Nanobody mutations against the La domain of Cryptococcus LHP1

Target, the HTH La-type RNA-binding domain of LHP1 from Cryptococcus neoformans var. grubii serotype A: VPNLDPLRFYVLGQVEYYFSMQNLAMDFFLRQQMDSEGWIDIAMIASFNRIKSLTPETSIVRECMILSNYLEVREDKVRLSGAESHRWVLP

Starting binder, a 117-residue nanobody (VHH): QLQLVESGGGLVQAGGSMRLSCAASGSISGSIMGWHRQAPGKQRELVAAISSDATLYDDSVKGRFTISRDNTKNTVYLQMNSLKVEDTAVYYCARLSLDRSNAPDYWGQGTQVTVSS

Residues are numbered sequentially along each chain, not by an antibody scheme. All structures and binding effects here are computed predictions, not measurements.

The site combines target helices with neighboring loops. The binder's Ile32 (CDR1) and Ala49, Ser51, Ala54 and Leu56 (CDR2) gather around the target's helical Phe9. Binder Thr55 pairs backbone to backbone with the target's N-terminal loop, while Ser52 and Asp53 meet the target loop from Ser68 to Tyr70. CDR3 reaches target Tyr10, Gln14, Tyr17 and Arg50. The starting binder is the initial working design, and each mutant is compared with the working design of the moment.

Asp53Gly, in CDR2, ranks worse. The aspartate hydrogen-bonds to target Ser68 and Asn69 and rests against Tyr70, though it also lies near the like charge of target Glu16. Glycine removes both the repulsion and the loop contacts, and the lost contacts appear to matter more.

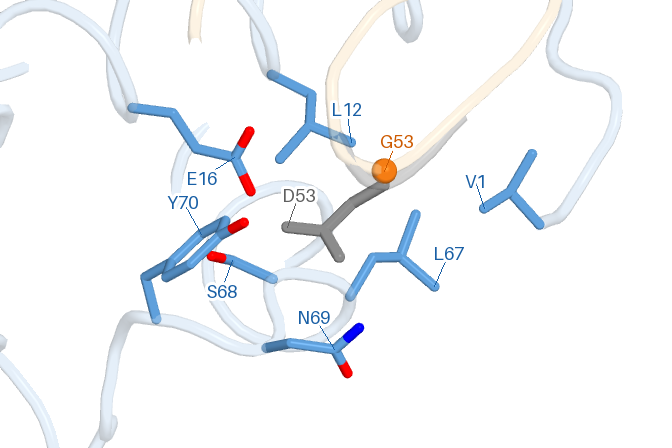
Asp53Gly, with the old side chain in gray, the new residue in orange, and target residues including Glu16, Ser68, Asn69 and Tyr70 in blue. Here and below, any dashes link polar atoms that lie close in one sampled model; the discussion ignores those that don't recur across predictions.

Leu56Trp, also in CDR2, is predicted to diminish binding sharply. Leucine lies against target Pro6, Phe9 and Tyr10. Tryptophan gives up Tyr10, reaches target Asn3 and hydrogen-bonds to the Leu4 backbone. The nanobody shifts, and its Ile32 leaves target Phe9, suggesting that the indole is too bulky for the original fit.

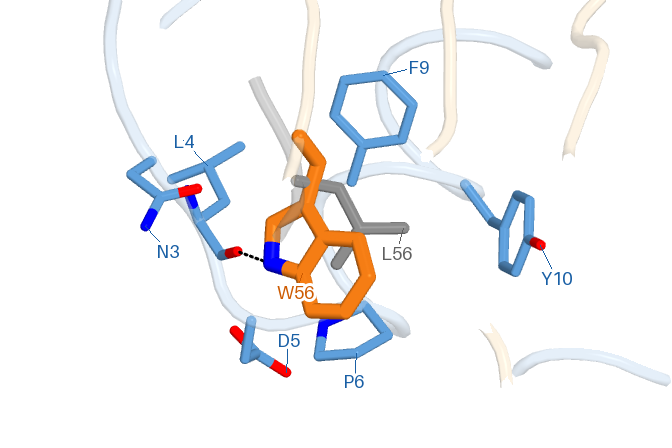
Leu56Trp with target Asn3, Leu4, Pro6, Phe9 and Tyr10.

With Leu56Asn, the modelled interaction gets much weaker. Of leucine's partners, asparagine keeps only target Phe9. The binder moves, and its Thr55 loses the backbone bond to target Pro2. A short polar amide is probably a poor cover for this patch of proline and aromatic rings.

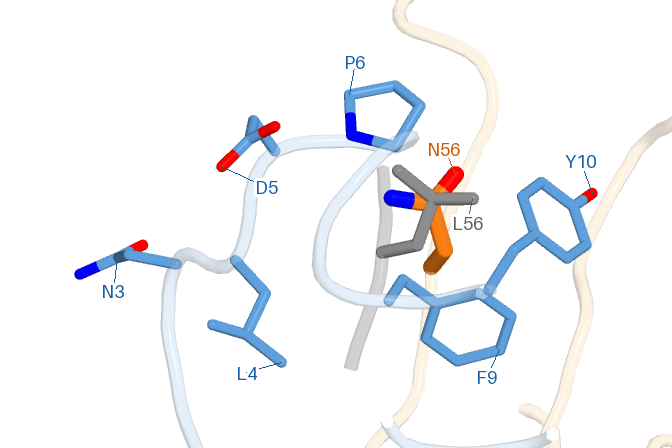
Leu56Asn beside target Pro6, Phe9 and Tyr10.

Asp53Asn leaves the ranking about where it was. The neutral amide hydrogen-bonds to target Glu16 and still touches Tyr70, but the bonds to Ser68 and Asn69 disappear. Relief of the charge repulsion may roughly pay for the lost hold on the loop.

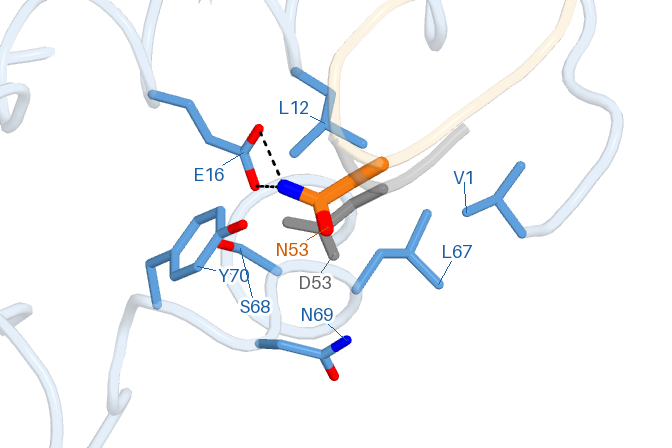
Asp53Asn with target Glu16, Ser68, Asn69 and Tyr70.

In CDR3, Leu98Trp has an essentially neutral predicted effect. Leucine leans on target Tyr17, and its backbone hydrogen-bonds to target Gln14 and Arg50. Tryptophan keeps Tyr17 and the Arg50 bond and spreads over target Gly13 and Gln14, without the Gln14 bond. There seems to be room for a large ring but no net reward.

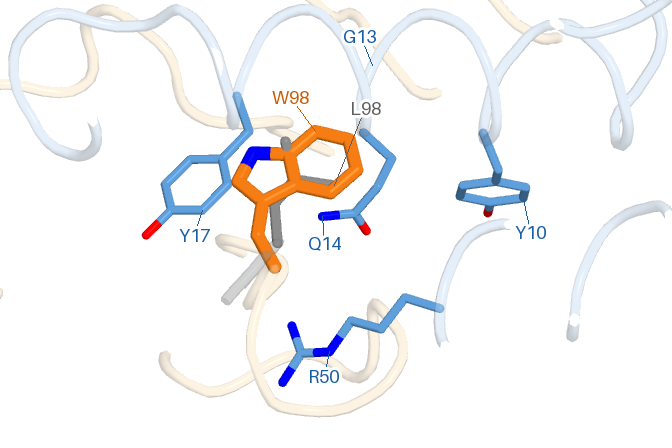
Leu98Trp with target Gly13, Gln14, Tyr17 and Arg50.

Asp99Trp, next along CDR3, ranks about the same as the working design. Asp99 bonds to target Arg50 through its backbone, whereas tryptophan only grazes target Gln14, Tyr17 and Arg50. Binder Asn102 picks up a hydrogen bond to Arg50, which may compensate. Neither side chain at position 99 appears to contribute much.

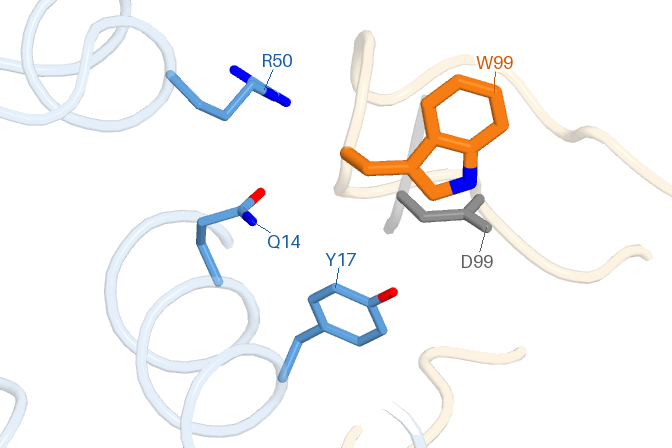
Asp99Trp near target Gln14, Tyr17 and Arg50.

For Leu56Tyr, the predicted effect is negative. Tyrosine retains target Pro6 and Phe9 but not Tyr10, and the binder settles differently, with its Ile32 and Ser51 drawn off Phe9. As with tryptophan, an aromatic ring here seems to disturb the surrounding packing.

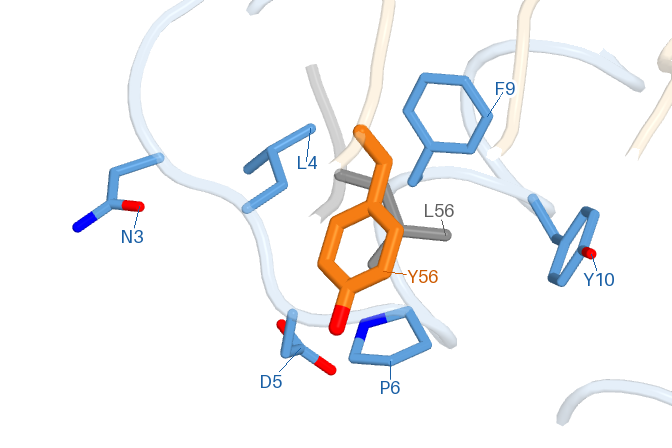
Leu56Tyr with target Pro6, Phe9 and Tyr10.

Ser52Gly, in CDR2, makes the modelled interaction weaker. Serine sits against target Tyr70, which glycine hardly reaches, and the adjacent binder Asp53 loses its hydrogen bond to target Ser68. Glycine's flexibility may loosen this turn in addition to removing a contact.

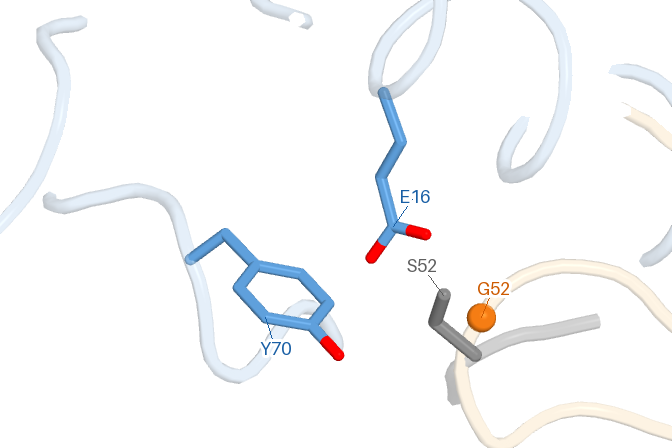
Ser52Gly with target Glu16 and Tyr70.

Leu56Met probably ranks worse, though the result is uncertain. Methionine touches the same target residues as leucine, Pro6, Phe9 and Tyr10, so its own contacts do not explain a difference. Elsewhere some contacts form, while binder Ser52 and Asp53 let go of target Tyr70. The starting binder remains the working design.

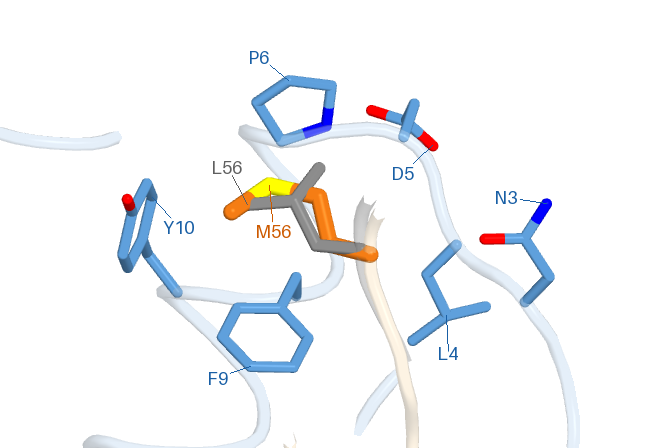
Leu56Met beside target Pro6, Phe9 and Tyr10.

Gly30Phe, in CDR1, is predicted to boost binding. Glycine has no lasting contact with the target, whereas the phenyl ring reaches target Ser20 and Tyr70. The binder repositions, bringing its Ile32 onto target Tyr10 and Gly13, while its Asp53 leaves target Ser68 and its Ala54 leaves target Leu4. The newly covered surface likely outweighs those losses. Phe30 enters the working design.

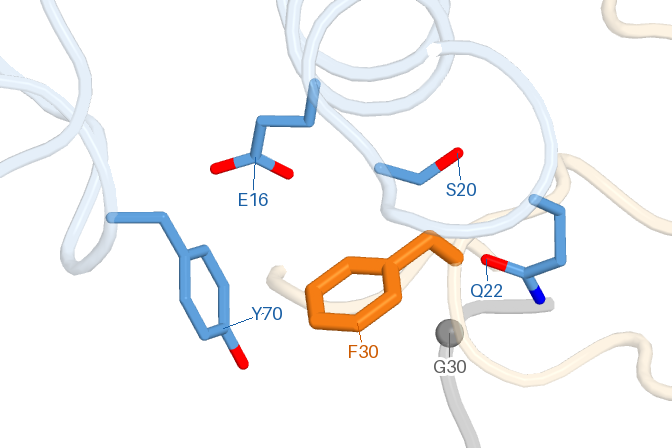
Gly30Phe with target Glu16, Ser20, Gln22 and Tyr70.

Adding Ser51Val in CDR2 makes the modelled interaction stronger. Serine touches only target Phe9, while valine also meets Leu12 and Gly13. A small nonpolar branch plausibly suits this helix face, where glycine leaves room beside hydrophobic neighbors. The binder shifts again, and its Phe30 now also contacts target Glu16, Phe19 and Leu80, so part of the gain may come from seating that ring more deeply. The working design now carries Gly30Phe/Ser51Val.

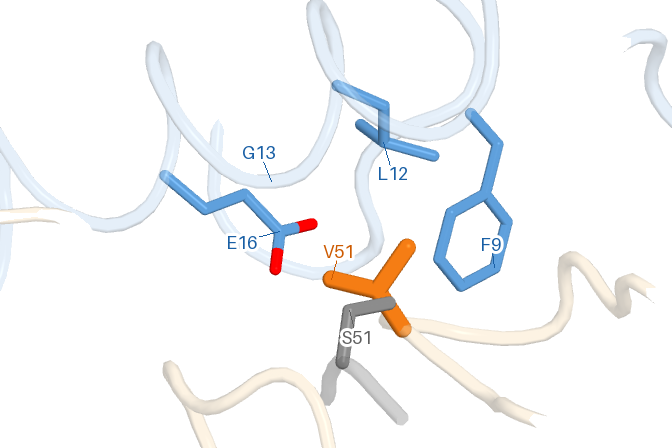
Ser51Val with target Phe9, Leu12, Gly13 and Glu16.

Val51Ile ranks worse. Isoleucine keeps target Phe9, Leu12 and Gly13 and extends to Glu16. Its extra carbon may crowd the helix or shield that carboxylate from water. An added contact is not necessarily a favorable one, and Val51 stays.

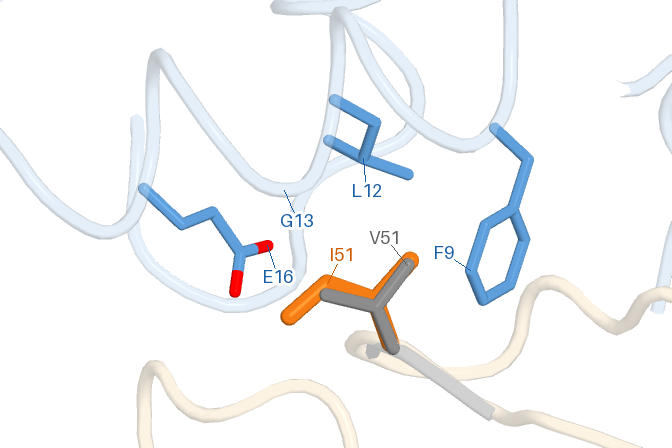
Val51Ile beside target Phe9, Leu12, Gly13 and Glu16.

Asp53Gly, made this time on Gly30Phe/Ser51Val, leaves predicted binding about unchanged. In this arrangement the aspartate offers only a hydrogen bond to target Asn69. Glycine makes little contact, but the backbone of binder Ser52 gains bonds to target Glu16 and Asn69. The same mutation ranks worse in the starting binder, presumably because Asp53 has more to lose there. Asp53 is retained.

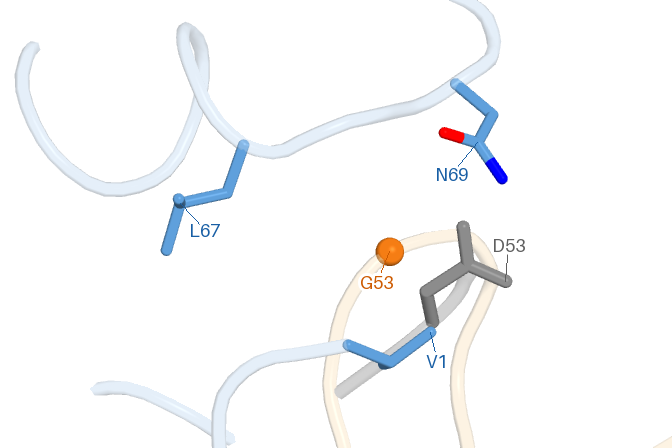
Asp53Gly with target Val1, Leu67 and Asn69.

The predicted effect of Leu98Gln is negative. Leucine at this stage contacts just target Tyr17. Glutamine keeps that contact, hydrogen-bonds to the target's Gly13 backbone, and bonds through its own backbone to target Gln14 and Arg50. These bonds may not repay the cost of stripping water from an amide. Binder Arg100 also comes close to target Arg50, a possible source of repulsion.

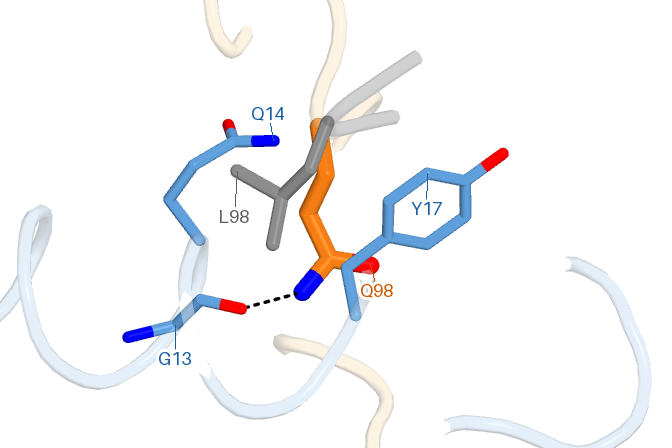
Leu98Gln with target Gly13, Gln14 and Tyr17.

Phe30Val ranks far worse. Phenylalanine nestles among target Glu16, Phe19, Ser20, Tyr70 and Leu80, while valine reaches only Glu16 and Ser20. Binder Ser52 also loses its hold on target Asn69. Being hydrophobic is apparently not enough without the length to reach the aromatic and leucine partners.

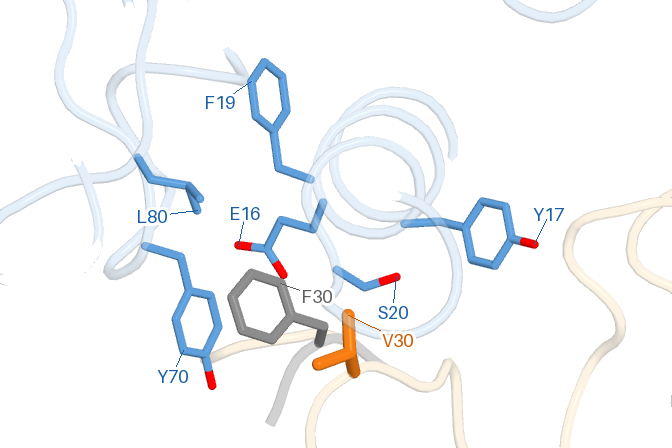
Phe30Val with target Glu16, Phe19, Ser20, Tyr70 and Leu80.

The reversion Phe30Gly is predicted to diminish binding greatly. Position 30 no longer makes any stable target contact, binder Ile32 leaves target Tyr10, and binder Ser52 leaves target Asn69. New contacts elsewhere, including some with target Asn3, do not compensate. The ring appears to be a main anchor even with Val51 present.

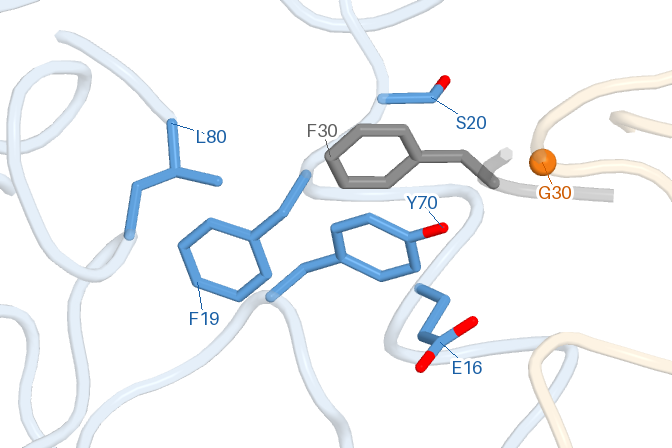
Phe30Gly beside target Glu16, Phe19, Ser20, Tyr70 and Leu80.

With Leu98Val, the predicted effect is positive. Valine preserves leucine's contact with target Tyr17, adds packing against Gln14, and hydrogen-bonds through its backbone to Arg50. The compact, beta-branched side chain may seat CDR3 well without burying a polar group. Tryptophan and glutamine reach these target residues too, so contacts alone do not account for the gain. Val98 is kept.

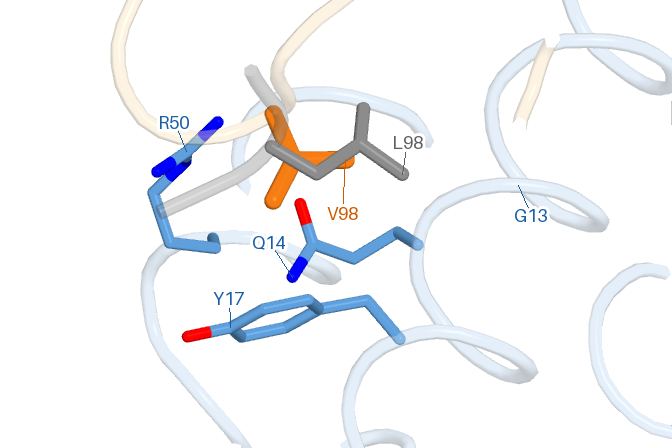
Leu98Val with target Gly13, Gln14, Tyr17 and Arg50.

The best design overall is Gly30Phe/Ser51Val/Leu98Val, which ranks far better than the starting binder and has a confidently predicted interface. Its sequence is: QLQLVESGGGLVQAGGSMRLSCAASGSISFSIMGWHRQAPGKQRELVAAIVSDATLYDDSVKGRFTISRDNTKNTVYLQMNSLKVEDTAVYYCARLSVDRSNAPDYWGQGTQVTVSS

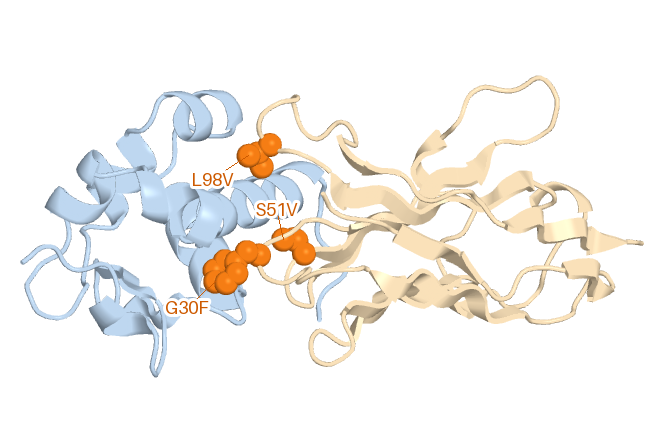
The whole final complex, with the target in pale blue, the binder in pale orange, and the side chains of Phe30, Val51 and Val98 as orange spheres.

The predictions favor well-sized nonpolar side chains from all three CDRs against the target's helical surface. Binder position 30 does best with a large ring, phenylalanine, that reaches target Phe19, Tyr70 and Leu80. Position 51 prefers valine against target Phe9 and Leu12, and position 56 prefers leucine across target Pro6, Phe9 and Tyr10. At position 98, valine is favored beside target Gln14 and Tyr17. Around these, the final model has binder Ile32 on target Phe9, Tyr10 and Gly13, binder Ser52 hydrogen-bonded to target Glu16 and Asn69, and binder Thr55 paired with the backbone of target Leu4. Position 99 tolerates tryptophan in the starting binder, and position 53 tolerates glycine once Phe30 and Val51 are in place.

The predictions argue against shrinking position 30, enlarging Val51 to isoleucine, placing glycine at 52 or glutamine at 98, and replacing Leu56 with an aromatic or short polar residue, or probably even methionine. Across this site, they reward fit and matching chemistry more reliably than extra contacts.